The target is a crustacean (Eumalacostraca) homolog of sperm-associated antigen 7, and the binder is a nanobody. All structures and binding changes described here are predictions from a computational model, not observations.

Target sequence: MDLLDSIMSKMAKPPSIDDKQKKLMREQQKVLDEARSKEREELSKFRRQMEQRVHSFILDDRLEKLRLEPMEQVARSVVRDVADVAGLTTYTFGVEGEDRYVMLFKKDYPLDERELHAYRNGLEWDPAQAQRLTAQLAEAQR

Starting nanobody, numbered sequentially rather than by an antibody scheme: QVQLQESGGGLVQPGGSLRLSCAASGTFANLNVAGWYRQAPGKERELVASILGESFLIYAESVEGRFTISRDNVKNTLYLQMNSLKPEDTAMYYCRDHINNSWGQGTQVTVSS

A model of the two together, with the target as the first chain:
């Protein structure tokens, strides 16, 4: 019996192992596709919720700024995109992996560099503080 | 500086329809966040409908199902389609650009038999 014929005969084995592997691959792909679809649905839901929050913020004339809760980078990117469509100014504060958050400002809000500096240091900002600092600057320039 | 000009108001019978238009012009005119307000005699101005971006809409409860806000970005024009009009809808209707905080001069809508 020729060695080549023996090799060729073995190469013609039934594909039953390939069929089991194909079934396993299809099941794995189905699980991955379902996970990807669920992730897209969750991101789309989050975007719609953020659009509602941003729209409500804009419609409330009493509000000039909105501090959002800490979020992961992907969620913050969605927030910035919604805010850009809405003509809002955005700033990011806090520490990545800890408390990084986005703050939204209406276009007409007079952002003071000292206010931004306060937020970068984890402090609150007081409008009366802005008046005192302006008066101190005018006094110092006399 | 943004200028808003409303049109399409008038006298209509109960159950009738009107379509209001608000043309935006001027530097930085942008209707990405814009809406319609109305003020009846002796009442405060109230929100009727507002749009954010391409498809996020808010309606006052009193007009939901009867009014439709839309925007044409090519013409830079905001619309309010008003159907099944009631006497209670009688008011001066104002367009507002929320991004620039600009108001139009208004267009009168009167629903009377």
């Amino acid at each position: 019996m020729d060695l080549l014929d023996s090799i060729m005969s073995k190469m013609a084995k039934p594909p039953s192992i390939d069929d089991k592997q194909k079934k396993l691959m299809r099941e794995q792909q189905k699980v991955l596709d379902e996970a990807r679809s669920k992730e897209r649905e969750e991101l789309s839901k989050f975007r719609r919720q953020m659009e509602q929050r941003v729209h409500s913020f804009i419609l409330d004339d009493r509000l000039e700024k909105l501090r959002l809760e800490p979020m992961e980078q992907v969620a913050r990117s969605v927030v910035r995109d919604v805010a850009d469509v809405a003509g809002l100014t955005t700033y990011t504060f806090g520490v990545e992996g800890e408390d990084r958050y986005v703050m939204l400002f209406k276009k007409d809000y007079p952002l003071d560099e000292r206010e931004l500096h306060a937020y970068r240091n984890g402090l609150e900002w007081d409008p009366a503080q802005a008046q005192r600092l302006t008066a101190q600057l005018a006094e110092a320039q006399r | 500086q943004v200028q808003l000009q409303e049109s399409g108001g008038g006298l209509v019978q109960p159950g009738g329809s009107l379509r209001l238009s608000c043309a935006a012009s001027g530097t930085f005119a942008n209707l990405n966040v814009a809406g319609w307000y109305r003020q009846a005699p002796g009442k405060e101005r109230e929100l009727v409908a507002s749009i954010l971006g391409e498809s996020f809409l808010i309606y006052a409860e009193s007009v939901e199902g009867r009014f439709t806000i839309s925007r044409d970005n090519v013409k830079n024009t905001l619309y309010l389609q008003m159907n099944s009009l009631k006497p209670e809808d009688t008011a001066m209707y104002y367009c507002r650009d929320h991004i620039n905080n600009s108001w139009g001069q208004g267009t009168q809508v009167t629903v009377s038999s």

The nanobody sits across two target helices and their adjoining loops. Its CDR2 and framework Leu47 cover the target helix bearing Glu51, His55 and Leu59, with binder Ser50 hydrogen-bonding to His55. CDR1 reaches target Val85 and Ala86. In CDR3, Arg96 forms a salt bridge with target Asp61, and Asn100 hydrogen-bonds to target Lys107.

## Trial 1: V33A, I99P

Val33 in CDR1 packs against target Ile58 and Ala86, and Ile99 in CDR3 against target Ala86 and Gly87. Replacing both is predicted to be advantageous, giving a new running best. Ala33 keeps only Ala86 and Pro99 only Gly87, while binder Asn32 trades a backbone hydrogen bond to target Val85 for packing. Compact residues may seat better here, or proline may stiffen the loop.

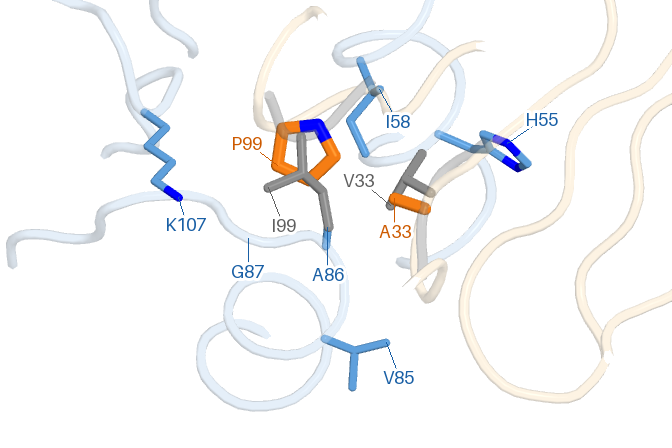
V33A and I99P near target Ile58, Ala86 and Gly87, with old side chains gray, new ones orange and target residues blue. Here and below, any dashes link polar atoms that lie close in one sampled model; only those that persist from model to model count as bonds in the text.

## Trial 2: I58F

The binder's Ile58, in CDR2, rests on target His55. Phenylalanine is expected to help and is carried forward. It touches the same histidine, while binder Ser50 loses some packing. An aromatic ring may suit the imidazole, though the contacts alone do not explain the gain.

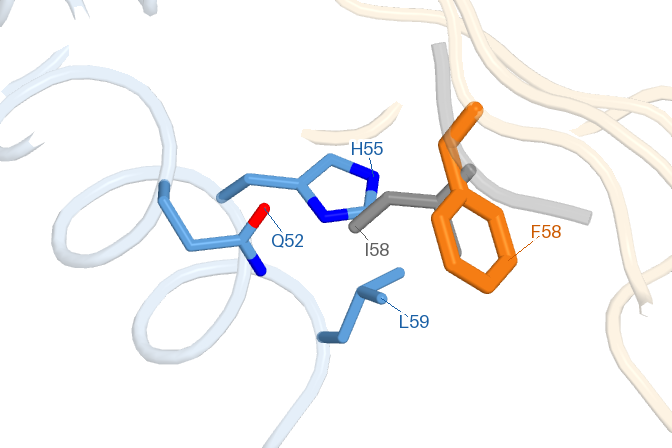
I58F beside target Gln52, His55 and Leu59.

## Trial 3: N32D, F56L, R96S

Binder Asn32 grazes target Val85, Phe56 covers target Glu51, Gln52 and His55, and Arg96 pairs with target Asp61. The combination is predicted to be severely damaging, leaving no reliable binding mode. Serine cannot replace the salt bridge, a plausible but unisolated cause.

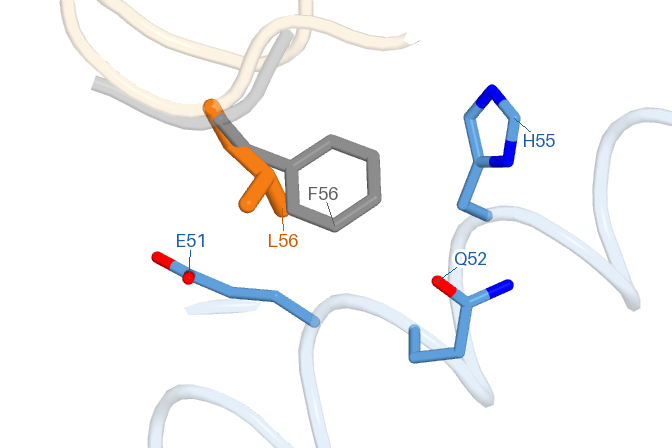
F56L, overlaid on the earlier pose, with target Glu51, Gln52 and His55.

## Trial 4: F58Q, H98K, P99I

Binder Phe58 contacts target His55, His98 lies against target Ile58 and Leu59, and Pro99 meets target Gly87. These substitutions are expected to hurt badly, and the model cannot place the nanobody confidently. Ile99 was present at the start, so suspicion falls on exchanging two rings for flexible polar chains.

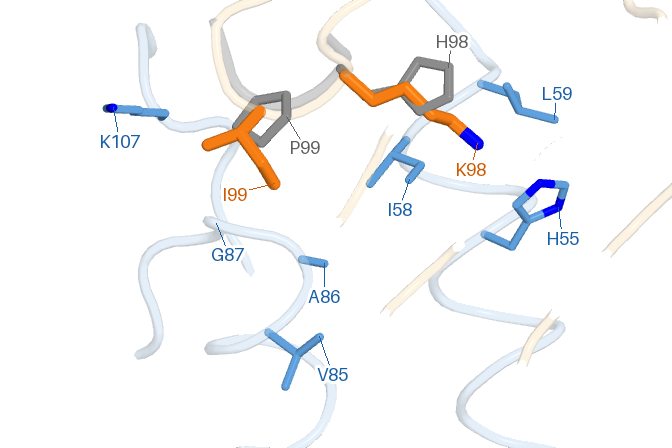
H98K and P99I, overlaid on the earlier pose, near target Ile58, Leu59 and Gly87.

## Trial 5: N32L, G53N

Asn32 in CDR1 and Gly53 in CDR2 both just brush target Val85. Changing them together is predicted to be highly damaging. With no dependable structure, the cause is unclear; either new side chain might crowd this edge.

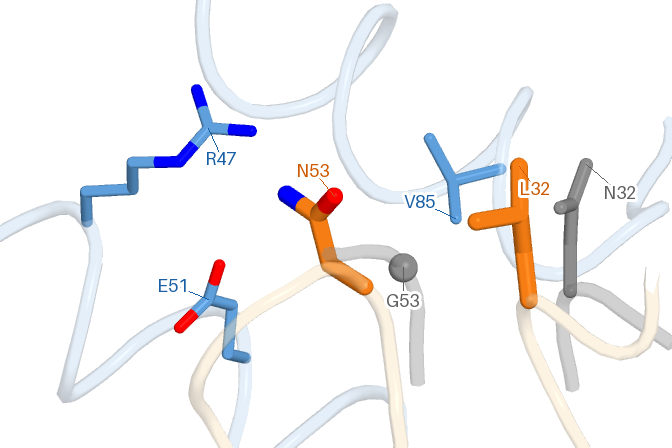
N32L and G53N near target Arg47, Glu51 and Val85.

## Trial 6: L52G, F58S, P99F

Binder Leu52 packs against target Glu51, Val85 and Ala86, Phe58 against target His55, and Pro99 against target Gly87. The set is expected to hurt greatly, and no convincing complex emerges. It strips two hydrophobic side chains from CDR2 and adds bulk to CDR3, any of which could be responsible.

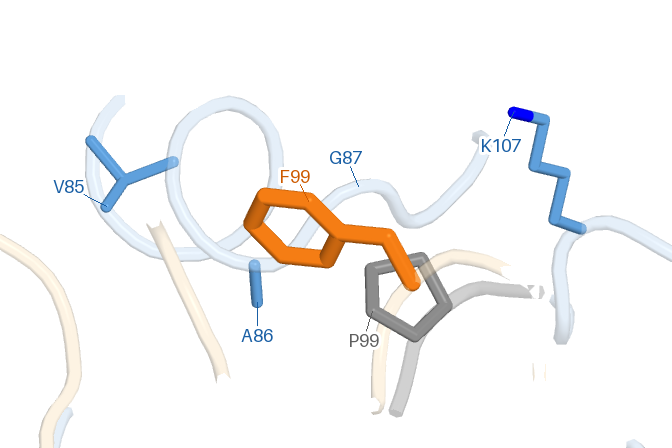
P99F, overlaid on the earlier pose, near target Ala86 and Gly87.

## Trial 7: G53N, E54G, F56S

Within CDR2, Gly53 skims target Val85, Glu54 has no lasting contact, and Phe56 lies over target Glu51, Gln52 and His55. This trio is predicted to be advantageous and becomes the running best.

Binder Asn53 and Ser55 now hydrogen-bond to target Glu51, and Asn53 packs on Val85. Binder Ser56 makes two hydrogen bonds to target His55, one involving backbone. Binder Leu52 reaches target Val54, and Phe58 now leans on target Leu59. Small polar residues seem to suit this polar stretch of helix, and removing Glu54 may ease repulsion from target Glu51, but the contributions cannot be separated. Asn53 fitting here makes N32L the likelier problem in trial 5.

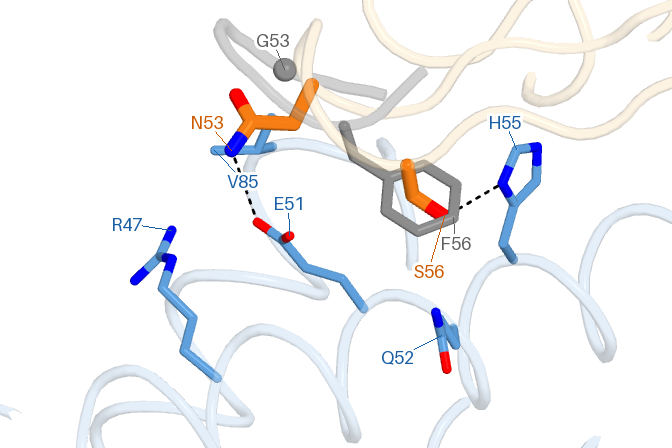
G53N and F56S with target Glu51, Gln52, His55 and Val85.

## Trial 8: L52H, S56T

Binder Leu52 nestles among target Glu51, Val54, His55 and Ala86, while Ser56 hydrogen-bonds to His55. The pair is predicted to be very damaging, with no trustworthy placement. Histidine may be too polar for the partly hydrophobic pocket, or threonine's methyl group may disturb the hydrogen bonds.

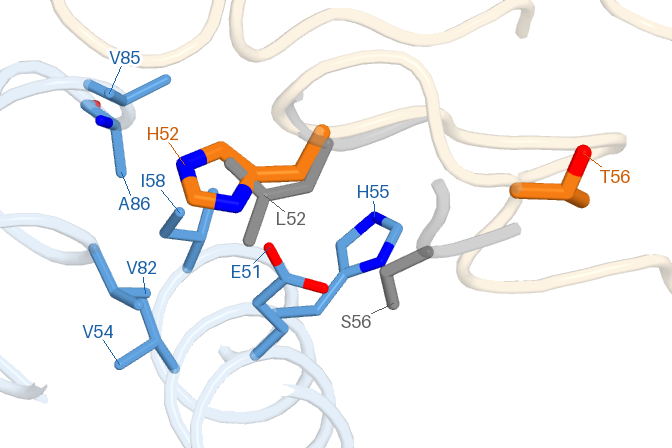
L52H and S56T, overlaid on the earlier pose, near target Glu51, Val54, His55 and Ala86.

## Trial 9: I51Y, L52F, F58I

Binder Ile51 hardly reaches target His55, Leu52 fills the pocket beside it, and Phe58 touches target Leu59. The changes are predicted to be tolerated, without displacing the running best. Phe52 adds target Ile58, Val82 and Val85, the new binder Ile58 spans target His55 and Leu59, and Tyr51 stays peripheral. The wider contact brings no net gain.

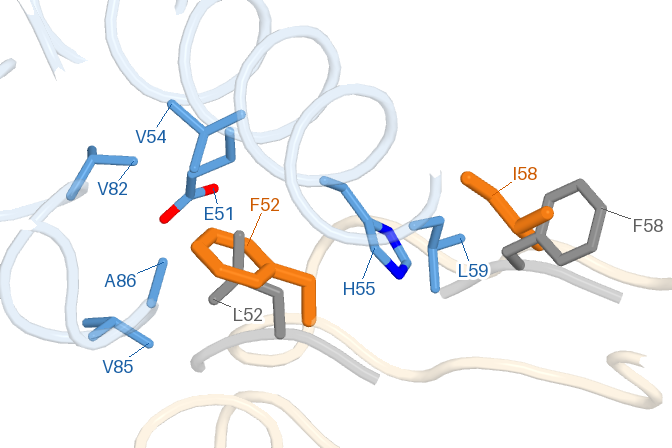
L52F and F58I among target Val54, His55, Leu59, Val82 and Val85.

## Trial 10: R96K, H98F, P99D

In CDR3, Arg96 pairs with target Asp61, His98 touches target Ile58, and Pro99 touches target Gly87. Replacing all three is expected to hurt severely, leaving the binding mode unresolved. Lysine keeps the charge but not arginine's geometry, and aspartate may be costly to bury; neither explanation is tested alone.

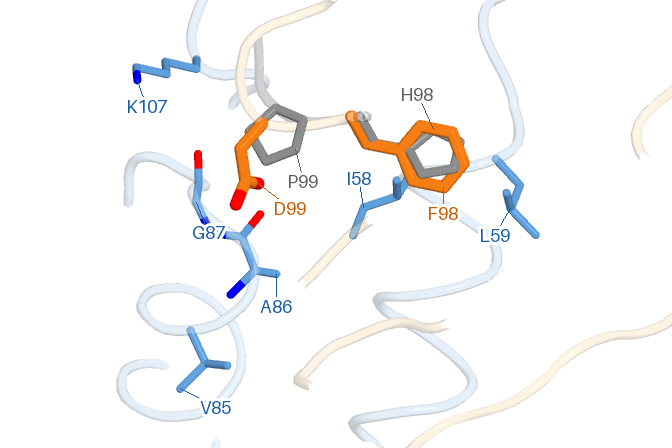
H98F and P99D, overlaid on the earlier pose, near target Ile58 and Gly87.

## Trial 11: L52F

Binder Leu52, which contacts target Glu51, Val54, His55 and Ala86, changes alone. Phenylalanine is predicted to be neutral and is not kept. It adds target Val82 and Val85, but binder Asn100 loses its hydrogen bond to target Lys107. The pocket apparently accepts a larger hydrophobic group without rewarding it.

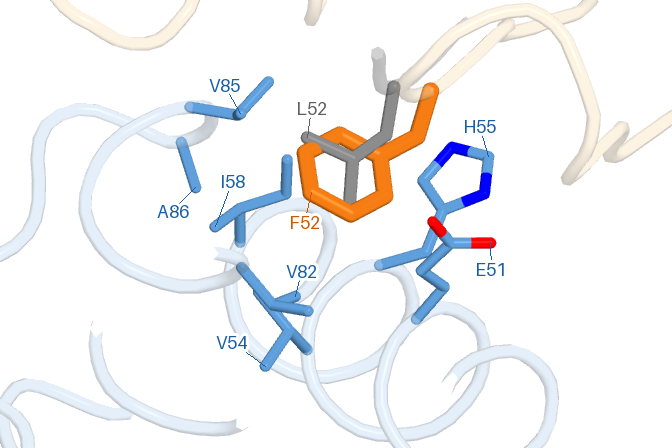
L52F among target Val54, His55, Val82, Val85 and Ala86.

## Trial 12: N53G, F58I, P99I

Binder Asn53 hydrogen-bonds to target Glu51, Phe58 rests on target Leu59, and Pro99 on target Gly87. Restoring the starting residues is predicted to be tolerated, and the running best stands. Hydrogen bonds from binder positions 53 and 56 drop away, while positions 58 and 99 gain target His55 and Ala86, respectively. Packing may offset the loss, so these earlier substitutions look dispensable in this context.

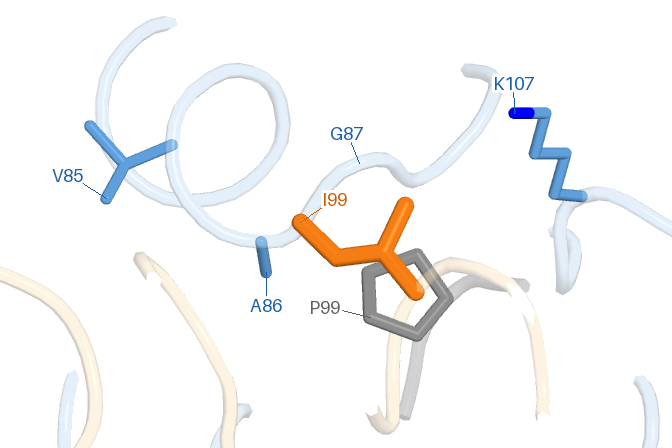
P99I near target Ala86 and Gly87.

## Trial 13: F28G, L52Q, L57I

Binder Phe28 has no persistent target contact, Leu52 occupies its pocket, and Leu57 grazes target His55. A large loss is predicted, with no credible complex. Glutamine again puts a polar group at position 52, although removing Phe28 could also unsettle CDR1.

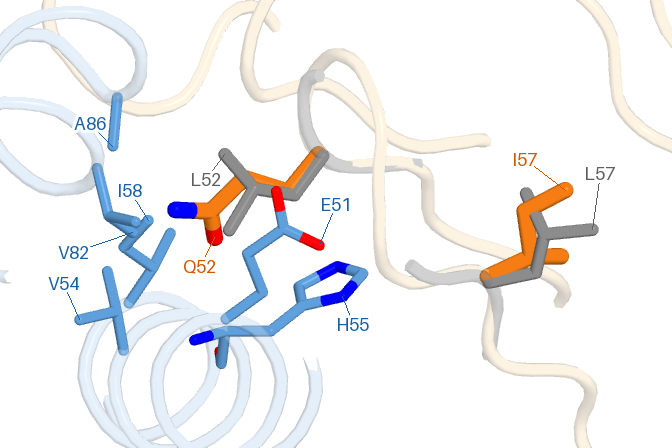
L52Q and L57I, overlaid on the earlier pose, near target Val54, His55 and Ala86.

## Trial 14: A33M, N53K

Binder Ala33 touches target Ala86, and Asn53 engages target Glu51 and Val85. The pair is expected to hurt. Met33 extends to target His55 and Ile58, while binder Leu52 loses target Val54. Lys53 keeps Val85 but forms no salt bridge with Glu51. Since position 53 could give up its hydrogen bond in trial 12, crowding by methionine is a reasonable suspect.

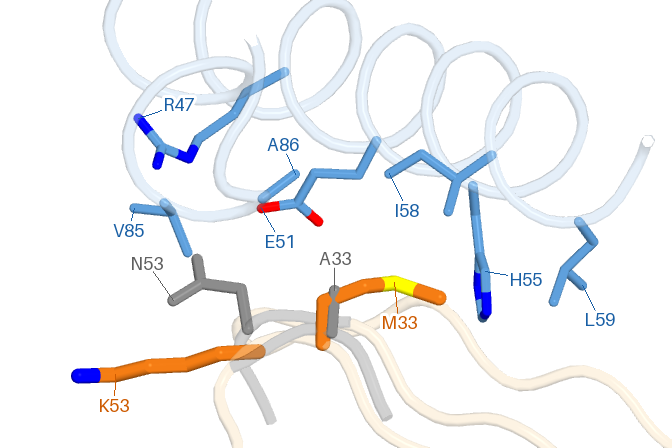
A33M and N53K near target Glu51, His55, Ile58 and Ala86.

## Trial 15: N53D, F58M

Binder Asn53 donates a hydrogen bond to target Glu51, and Phe58 packs against target Leu59. The result is predicted to be neutral, so neither substitution is adopted. Asp53 puts a negative charge near Glu51, while Met58 spreads over target His55, Ser56 and Leu59. The repulsion may be mild, or balanced by the added packing.

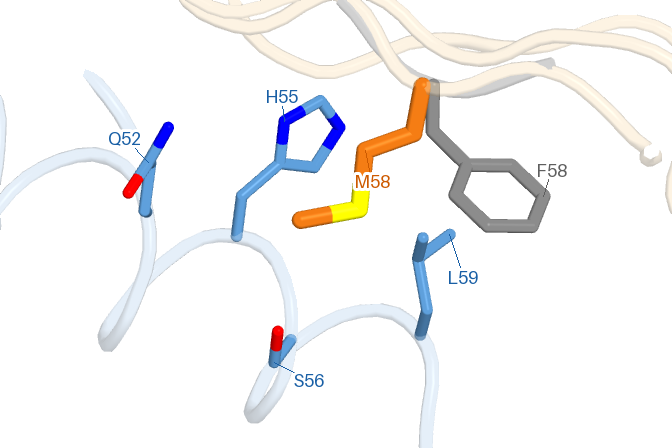
F58M beside target His55, Ser56 and Leu59.

## Trial 16: I51T, L57F

Binder Ile51 and Leu57 only skim target His55. Both substitutions together are predicted to be tolerated, leaving the running best unchanged. The new residues remain marginal, which probably explains the indifference, although binder Ser56 loses its backbone hydrogen bond.

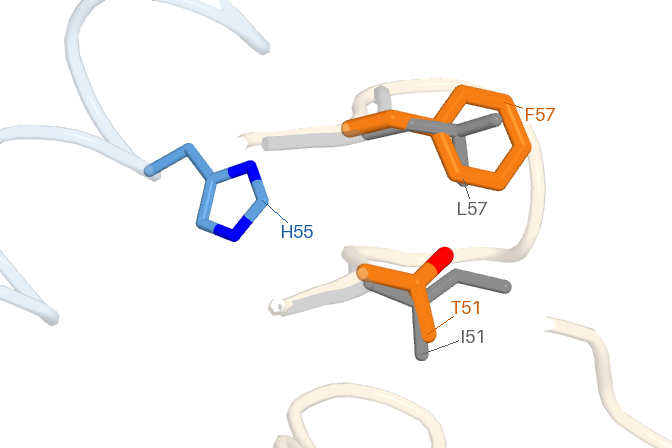
I51T and L57F near target His55.

## Trial 17: I51Y, R96A

Binder Ile51 lies at the fringe of target His55, and Arg96 forms the salt bridge to target Asp61. This pair is expected to hurt badly, with no reliable binding mode. Tyr51 was accommodated in trial 9, which points to the lost arginine.

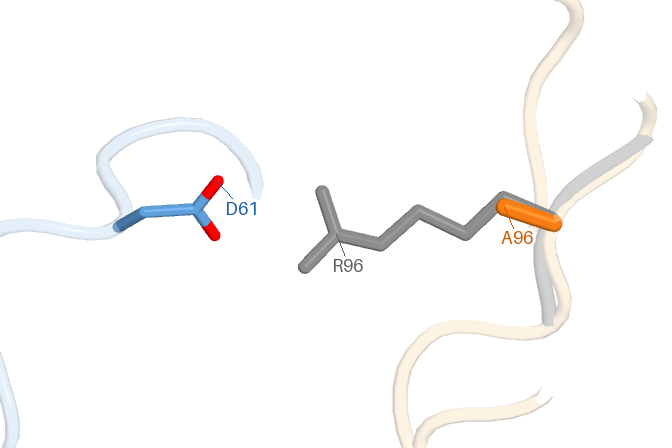
R96A, overlaid on the earlier pose, with target Asp61.

## Trial 18: L52I

Binder Leu52, set among target Glu51, Val54, His55 and Ala86, becomes its isomer. The change is predicted to be severely damaging. Ile52 touches only target His55 and Ile58, and binder Asn53 loses its hydrogen bond to target Glu51. Branching next to the backbone probably keeps isoleucine from reaching into the pocket, so shape matters alongside hydrophobicity.

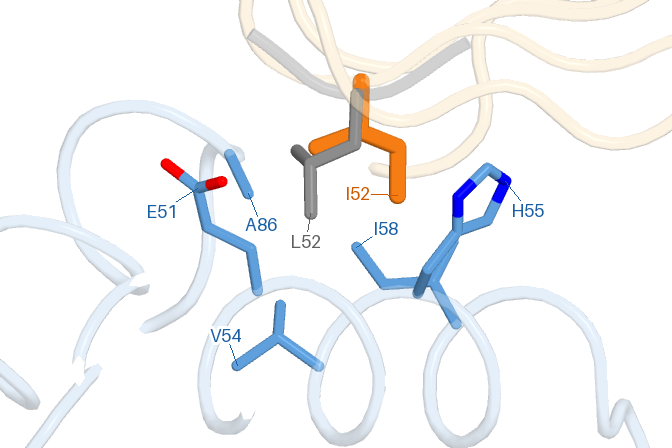
L52I near target Glu51, Val54, His55, Ile58 and Ala86.

## The resulting design

The overall best comes from trial 7 and carries V33A, G53N, E54G, F56S, I58F and I99P. It has a confidently modelled interface and is predicted to bind far better than the start.

Final sequence: QVQLQESGGGLVQPGGSLRLSCAASGTFANLNAAGWYRQAPGKERELVASILNGSSLFYAESVEGRFTISRDNVKNTLYLQMNSLKPEDTAMYYCRDHPNNSWGQGTQVTVSS

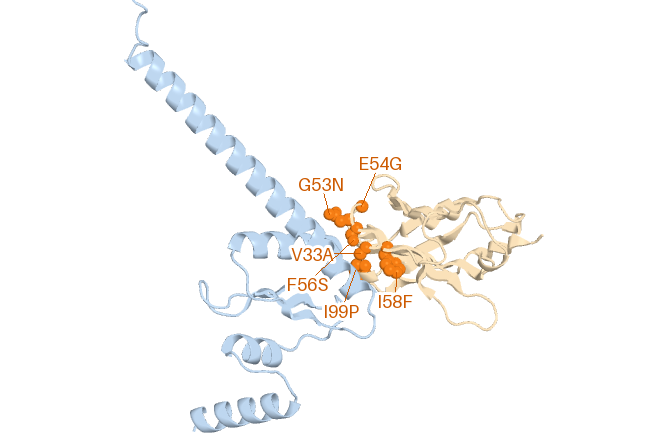
The final complex, with the target pale blue, the binder pale orange and side chains differing from the start as orange spheres.

## What this target wants

The predictions favor leucine or phenylalanine at binder position 52, reaching between target Val54, His55 and Ala86, and arginine at 96, facing target Asp61. Around target Glu51 and His55, they favor a small, polar CDR2 tip, with serines at 50, 55 and 56; position 53 is more forgiving.

Binder position 58 suits a hydrophobic side chain over target His55 and Leu59, whether phenylalanine, isoleucine or methionine. Near target Ala86 and Gly87, the predictions favor alanine at binder 33 and proline or isoleucine at 99. Binder Asn32 and His98 are best retained, though they were only changed in combinations.

The clearest things to avoid are isoleucine at 52 and replacing Arg96. Glycine or polar residues at 52, polar residues at 58 and bulk at 33 are also suspect, on evidence from combined substitutions. Extra contacts alone do not reliably improve predicted binding.